# Nanobody substitutions at the FliL interface

The target is flagellar protein FliL from Nitrincola: MKLRLLLGLALILCVGQAQAQEYPGYVELKPFTTNFGQVQSGPLRFVKAEVTLQVAENGSRLDVDKHLPHIRNELVFLFLEQGERDLSTIESQSLLAQKALNSVQRLLIEETGAPQISDLFFTSLVAQ

Starting nanobody, numbered sequentially: EVQLVESGGGLVQAGGSLRLSCVASGIDVSIYFLAWYRQPPGNERDWVATIGYGITISADSVKGRFTVSRDNAKNTLYLQMNSLEPEDTATYYCWDFNSDIWGQGTLVTVSS

Structure prediction before any mutation:
């Protein structure tokens, strides 16, 4: 009984300490909707994207924030190059996230000299 | 422990070429972002070129003249500098983005 109480207290203390660990590691882009794919004669194809950037441990949150409009535009251009298959599965969305990461890192290196981010996530990616 | 050691600097005539080396230990140059920076006398450190993860980009001031590359077997980063100008005179540093570790630098002097 005392050992289980001590384990419970340790878990509560660990959770409390975890709540004290705040870092500016993530930047969320405003959700956006854009066309994707080639020009077609049918209805326009759209994707709604929610994107999160992970700022690298030694990256600059300020440099990421300063370039958010340019980063968003880069992602819009990337989506225009995609077809339905590139958005349809978890595997294809993971490959697209890798392409997006590379594109944003290239942009940030050119603008700031460093990649600034270590990862990019589609927290939502829905073709409409 | 991460350590970066630059070499290959020296005195060269304008229009000449040099290749700088940065030998790394404690990291694998094949899987990290690595960069060259330079500090001209009396000035701040300027970005020169970055390589990593299929990316190779150089600053506009050196594009077409400087090329960053790496040799994974030797764990070494290179900066090939061609068509050198007096304005390229600086101490050149290599830098590992992930560890934020700098080398000690190698001096390049370009005479006219």
């Amino acid at each position: 009984m005392k050992l289980r109480l001590l384990l419970g207290l340790a878990l509560i203390l660990c959770v409390g300490q975890a709540q004290a660990q705040e870092y500016p590691g993530y930047v969320e882009l405003k959700p956006f909707t854009t066309n994707f794919g080639q020009v077609q004669s049918g209805p326009l194809r759209f994707v709604k994207a929610e994107v999160t950037l992970q700022v690298a441990e030694n990256g600059s949150r300020l440099d990421v924030d300063k370039h958010l409009p340019h980063i968003r535009n880069e992602l819009v251009f990337l989506f225009l190059e995609q077809g339905e298959r590139d958005l349809s599965t978890i595997e294809s969305q993971s490959l697209l996230a890798q392409k997006a990461l590379n594109s944003v890192q290239r942009l940030l290196i050119e603008e700031t000299g460093a990649p600034q981010i270590s990862d990019l996530f589609f927290t939502s990616l829905v073709a409409q | 422990e991460v350590q970066l050691v630059e070499s290959g600097g020296g005195l060269v005539q304008a229009g000449g070429s040099l290749r700088l080396s940065c030998v790394a230990s404690g990291i694998d140059v094949s899987i990290y972002f690595l960069a060259w920076y330079r500090q001209p006398p009396g000035n701040e450190r300027d970005w020169v070129a970055t390589i990593g993860y299929g990316i190779t980009i150089s600053a506009d001031s050196v594009k077409g003249r400087f090329t960053v590359s790496r040799d994974n077997a030797k764990n070494t980063l290179y900066l090939q500098m061609n068509s050198l100008e007096p304005e390229d005179t600086a101490t050149y540093y290599c830098w590992d983005f992930n560890s934020d570790i700098w080398g000690q630098g190698t001096l390049v002097t370009v005479s006219s």

All structures and binding outcomes here are computed rather than measured.

## CDR1 and CDR2 at the target helix

The first candidate combines p.Phe33Leu, p.Thr50Ile and p.Trp95Asn. Binder Phe33 rests against target Gln105, Ile109 and Pro115, Thr50 meets Ile109 and hydrogen-bonds to the Gly113 backbone, and Trp95 covers Ala114. It is a much weaker predicted hit than the starting baseline. No reliable complex emerges, perhaps because two aromatic rings and a hydroxyl disappear together.

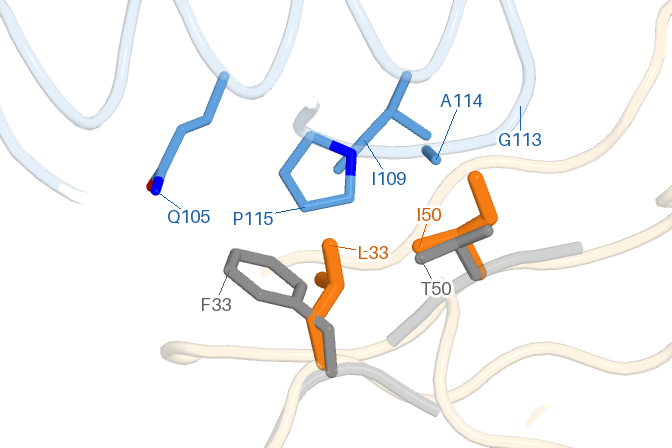
p.Phe33Leu and p.Thr50Ile overlaid on the baseline pose near target Ile109 and Pro115, with old side chains gray, new ones orange and target residues blue. Dashes in these pictures mark polar contacts in a single prediction; the text goes by what most predictions agree on, which may be fewer bonds.

Next, p.Phe33Val and p.Asp100Tyr accompany p.Ile57Asn. Binder Ile57 lies against target Arg106, Ile109 and Glu110, while Asp100 grazes Asn58. Against the baseline, this variant is predicted to bind far more weakly. Its placement is uncertain; small valine and polar asparagine may leave target Ile109 poorly covered.

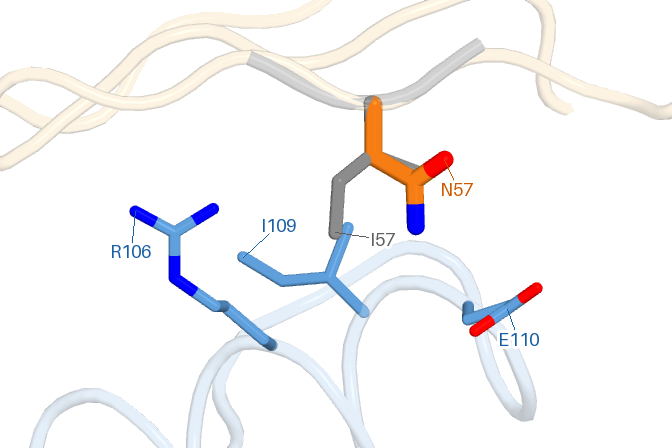
p.Ile57Asn overlaid on the baseline pose beside target Arg106, Ile109 and Glu110.

Substitutions p.Tyr53Pro, p.Thr56Arg and p.Ile57Leu all fall in CDR2, where Tyr53 skims target Asn102 and Thr56 has no persistent partner. The modelled interaction benefits, and this becomes the baseline. Leu57 keeps target Arg106 and Ile109 but releases Glu110, Arg56 brushes Arg106, and binder Asn98 loses its backbone hydrogen bond to target Asn58. These contacts do not explain the gain, though proline might stiffen the loop.

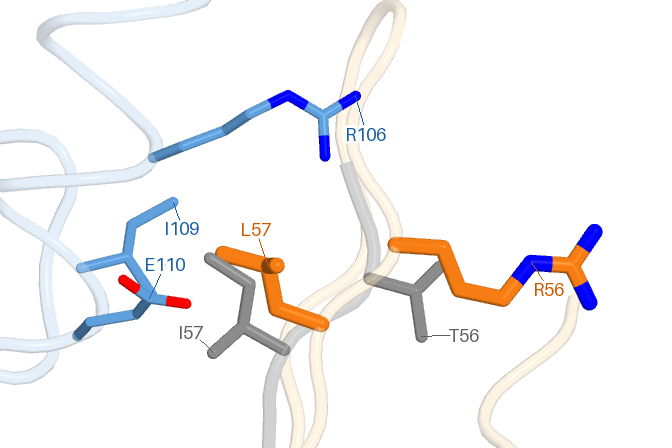
p.Ile57Leu and p.Thr56Arg beside target Arg106, Ile109 and Glu110.

The substitutions p.Phe33Tyr, p.Thr50Lys and p.Leu57Met alter three binder residues that all touch target Ile109. The candidate is a much weaker predicted hit, with no dependable binding orientation. Burying a charged lysine beside this hydrophobic residue could be costly.

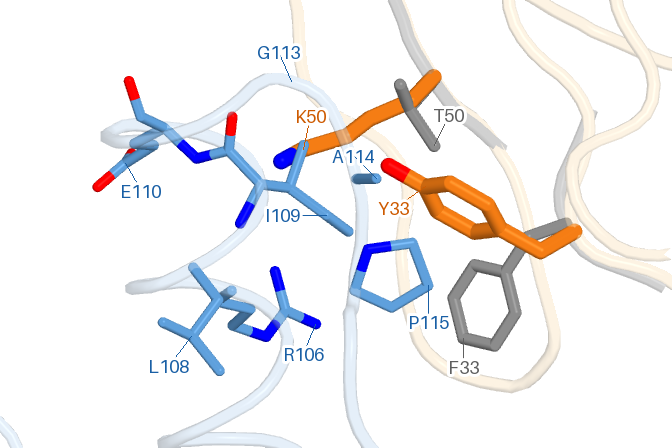
p.Phe33Tyr and p.Thr50Lys overlaid on the baseline pose around target Ile109 and Gly113.

## CDR3 and the target loops

Here p.Leu57Phe joins p.Phe97Met and p.Asn98Gly. Binder Phe97 nestles among target Ala56, Asn58, Gly59, Ala114 and Pro115, its backbone hydrogen-bonding to Asn58, which Asn98 only grazes. The variant is a far weaker computed binder than the baseline. No trustworthy complex results; flexible methionine may fill this site less well than a flat ring.

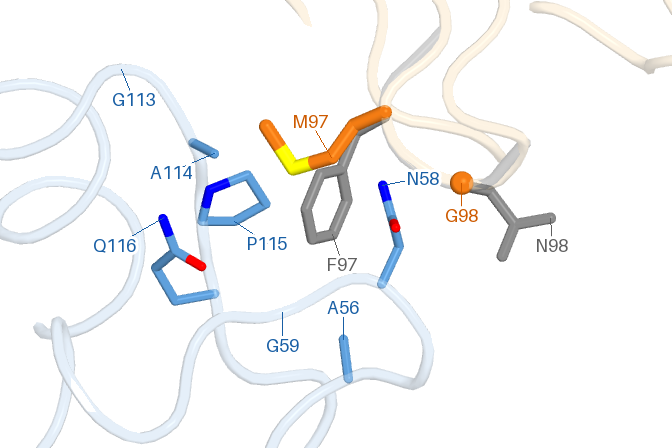
p.Phe97Met and p.Asn98Gly overlaid on the baseline pose near target Asn58 and Pro115.

Another candidate pairs p.Phe97Trp, between those loops, with p.Thr50Asn and p.Ile55Gln. Binder Thr50 meets target Ile109, and Ile55 spans Gln105, Arg106 and Ile109. The predicted interaction suffers greatly. The binding geometry is unresolved, but polar amides plausibly suit Ile109 poorly, and tryptophan may be too bulky.

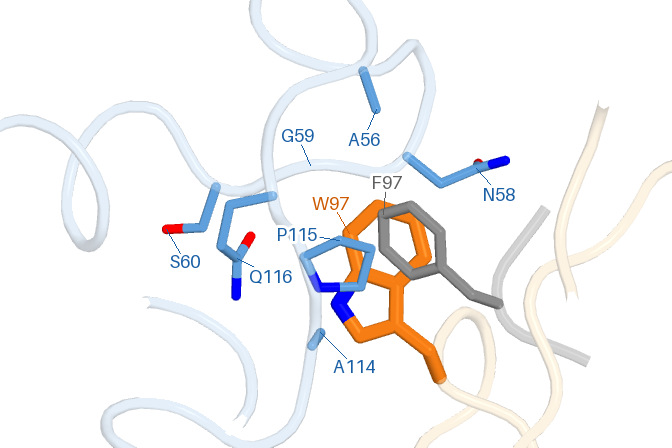
p.Phe97Trp among target Ala56, Asn58, Ala114 and Pro115.

## CDR2 and neighbouring positions

With p.Ile31Leu, p.Arg56Thr and p.Leu57Arg, the affected residues are the noncontacting Ile31, Arg56 at the edge of target Arg106, and Leu57 against Arg106 and Ile109. This is a weaker predicted hit than the baseline. Arg57 forms a salt bridge with target Glu110 but approaches the positive Arg106, so repulsion may offset the attraction. Binder Trp47 and Thr50 gain contacts, while Phe33 leaves target Gln105 and Tyr37 loses its hydrogen bond to Gly113.

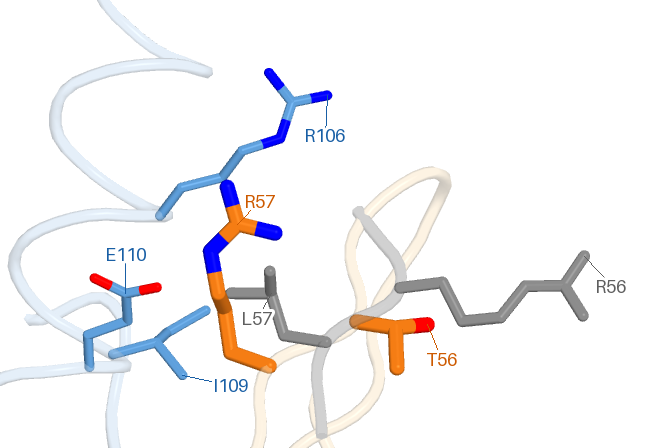
p.Leu57Arg and p.Arg56Thr near target Arg106, Ile109 and Glu110.

The combination p.Phe33Val, p.Arg56Pro and p.Phe97Leu replaces the peripheral arginine and both phenylalanines touching target Pro115. It is predicted to bind much more weakly than the baseline. No convincing placement is found, suggesting that smaller aliphatic groups may not substitute for the rings.

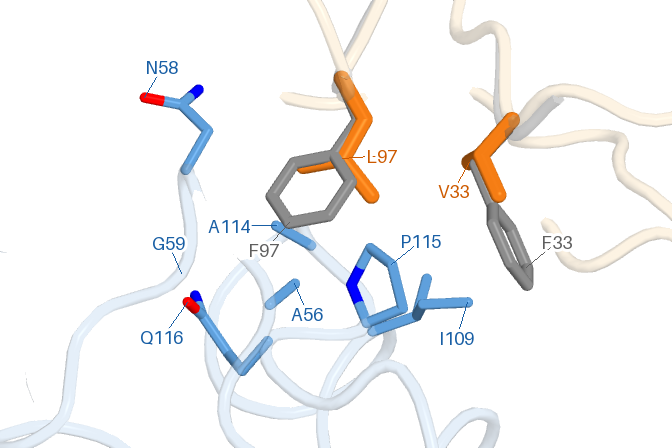
p.Phe97Leu and p.Phe33Val overlaid on the baseline pose near target Ile109 and Pro115.

Next come p.Gly52Ala, p.Gly54Asp and p.Ser99Thr. Of the original residues, only Gly54 engages the target, through a backbone hydrogen bond to Arg106. The modelled interaction benefits, and all three carry forward. Asp54 preserves that bond, binder Trp47 and Leu57 reach target Glu110, and Asn98 regains its bond to target Asn58, which Thr99 brushes. Aspartate may complement the charge of Arg106, although no salt bridge is seen.

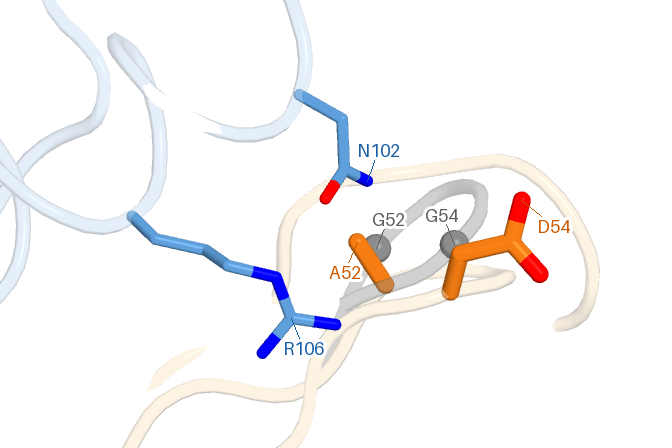
p.Gly54Asp and p.Gly52Ala near target Asn102 and Arg106.

Substitutions p.Val29Ile, p.Tyr32His and p.Ser58Leu affect CDR1 and CDR2 residues with no lasting target contact. The candidate is a stronger predicted hit and becomes the baseline. The new side chains also stay clear of the target, so contacts offer no explanation.

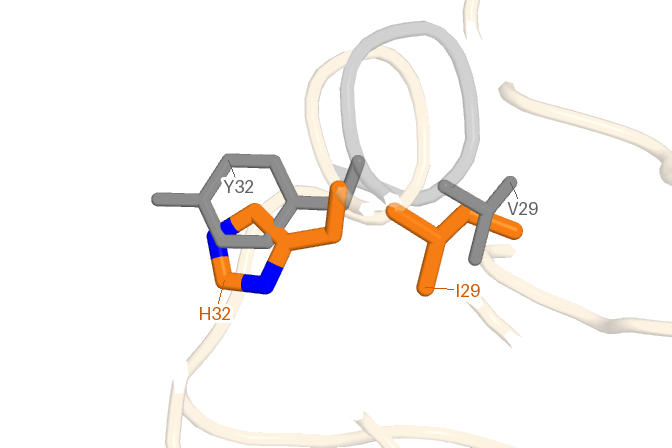
p.Val29Ile and p.Tyr32His, with no target residue near enough to draw.

## Across the helix and loops

In p.Phe33Tyr, p.Asp54Tyr and p.Phe97Trp, larger aromatics replace both rings at target Pro115 and the residue bonded to Arg106. The variant is a weaker computed binder than the baseline. Tyr33 hydrogen-bonds to target Gln105 but leaves Ile109, the Tyr54 backbone switches to Asn102, and Trp97 loses Gly59, Ala114 and Gln116. The lost packing probably outweighs the added bond.

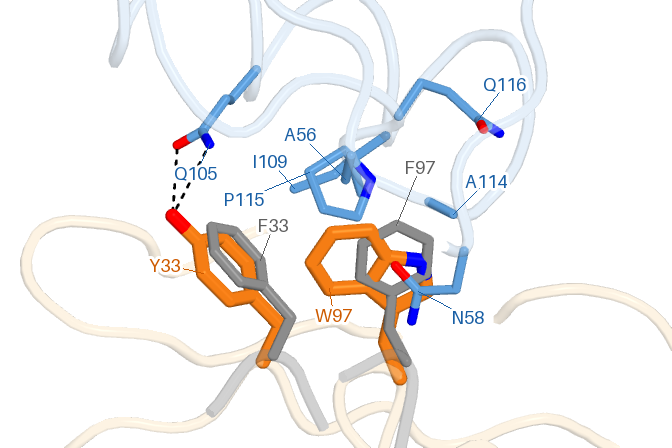
p.Phe97Trp and p.Phe33Tyr near target Gln105, Ile109 and Pro115.

The set p.Phe33Leu, p.Leu57Ile and p.Phe97Thr changes side chains covering target Ile109 and Pro115. The predicted interaction suffers severely, without a well-defined complex. Since the starting nanobody accommodates Ile57, the missing rings are the likelier cause.

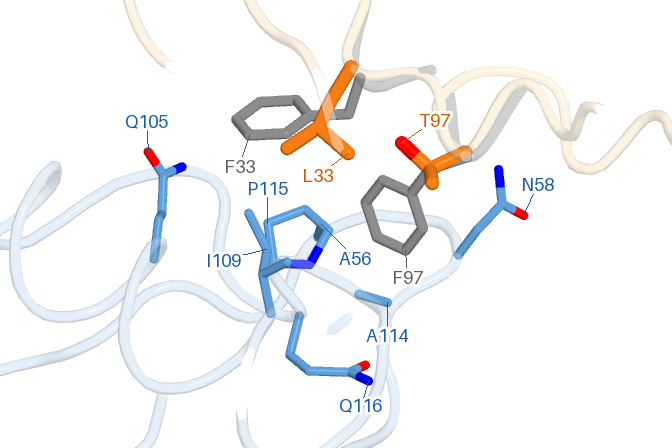
p.Phe97Thr and p.Phe33Leu overlaid on the baseline pose near target Ile109 and Pro115.

Charged residues enter through p.Leu57Arg, p.Leu58Glu and p.Asp100Glu. Binder Leu57 touches target Arg106 and Ile109, Leu58 has no steady partner, and Asp100 now rests on target Asn58. This is a far weaker predicted hit, and its orientation is undetermined. Repulsion from Arg106 may recur, but Arg57 previously accompanied a milder loss, so the glutamates may contribute.

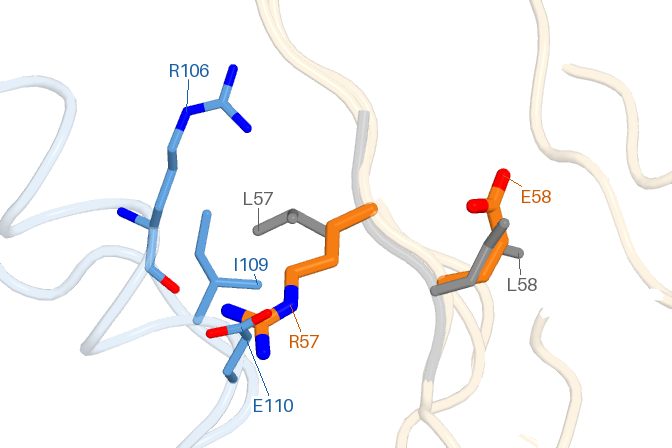
p.Leu57Arg and p.Leu58Glu overlaid on the baseline pose near target Arg106 and Glu110.

Within CDR3, p.Phe97Thr, p.Thr99Val and p.Asp100Ser alter residues bordering target Asn58. Relative to the baseline, the variant is predicted to bind much more weakly. No credible complex forms; threonine is probably too small to span the target loops.

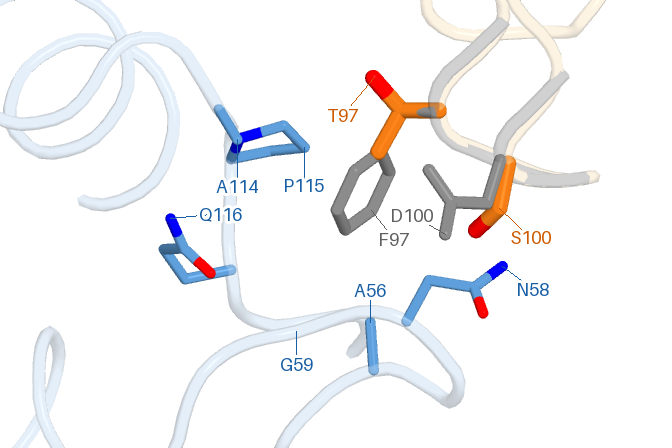
p.Phe97Thr and p.Asp100Ser overlaid on the baseline pose near target Asn58 and Pro115.

Substitutions p.Phe33Leu and p.Leu57Phe swap ring and branched chain around target Ile109, while p.Asp100Leu replaces a neighbour of target Asn58. The computed interaction suffers greatly. With placement uncertain, one inference is that shape matters beyond hydrophobicity alone.

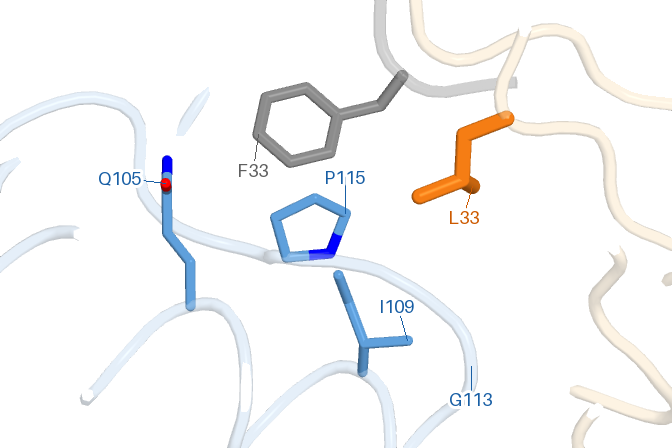
p.Phe33Leu near target Gln105, Ile109 and Pro115.

Together, p.Phe33Leu, p.Thr50Trp and p.Leu57Tyr again replace three residues touching target Ile109. The candidate is a much weaker predicted hit than the baseline. No reliable arrangement appears, possibly because tryptophan crowds a space that suits threonine.

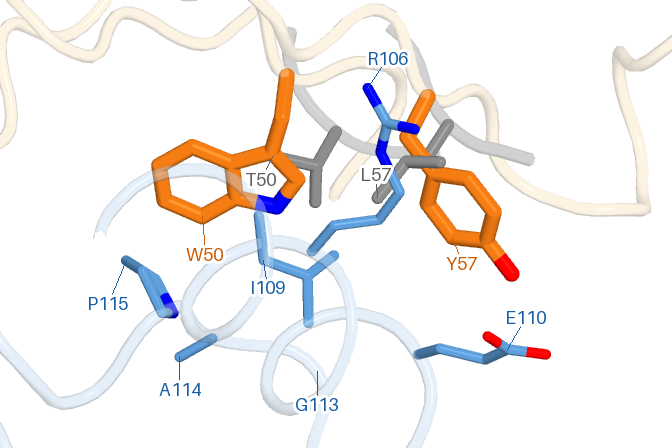
p.Leu57Tyr and p.Thr50Trp overlaid on the baseline pose around target Ile109 and Glu110.

## The interface as a whole

The best design carries p.Val29Ile, p.Tyr32His, p.Gly52Ala, p.Tyr53Pro, p.Gly54Asp, p.Thr56Arg, p.Ile57Leu, p.Ser58Leu and p.Ser99Thr. It has a confidently modelled interface and is predicted to bind far better than the start.

Its sequence: EVQLVESGGGLVQAGGSLRLSCVASGIDISIHFLAWYRQPPGNERDWVATIAPDIRLLADSVKGRFTVSRDNAKNTLYLQMNSLEPEDTATYYCWDFNTDIWGQGTLVTVSS

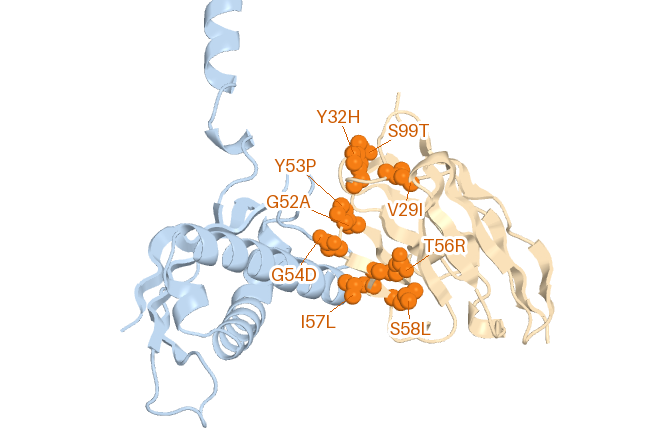
The whole complex, with target pale blue, binder pale orange and side chains differing from the start as orange spheres.

The predictions favor a largely hydrophobic surround for target Ile109: binder Phe33, Trp47, a compact Thr50, and branched Ile55 and Leu57. At the target loops, they favor Phe97 between Asn58 and Pro115, with Trp95 against Ala114. Hydrogen bonds from the binder's Asp54 backbone to target Arg106, Tyr37 to the Gly113 backbone, and the Phe97 and Asn98 backbones to Asn58 complete the site, with Asp100 alongside.

The predictions disfavor shrinking or enlarging either phenylalanine, replacing Thr50 or Asp100, and putting charged, polar or aromatic side chains at binder position 57. Gains come with mostly peripheral changes that preserve the core. Because every candidate combines substitutions, these preferences remain inferences rather than isolated effects.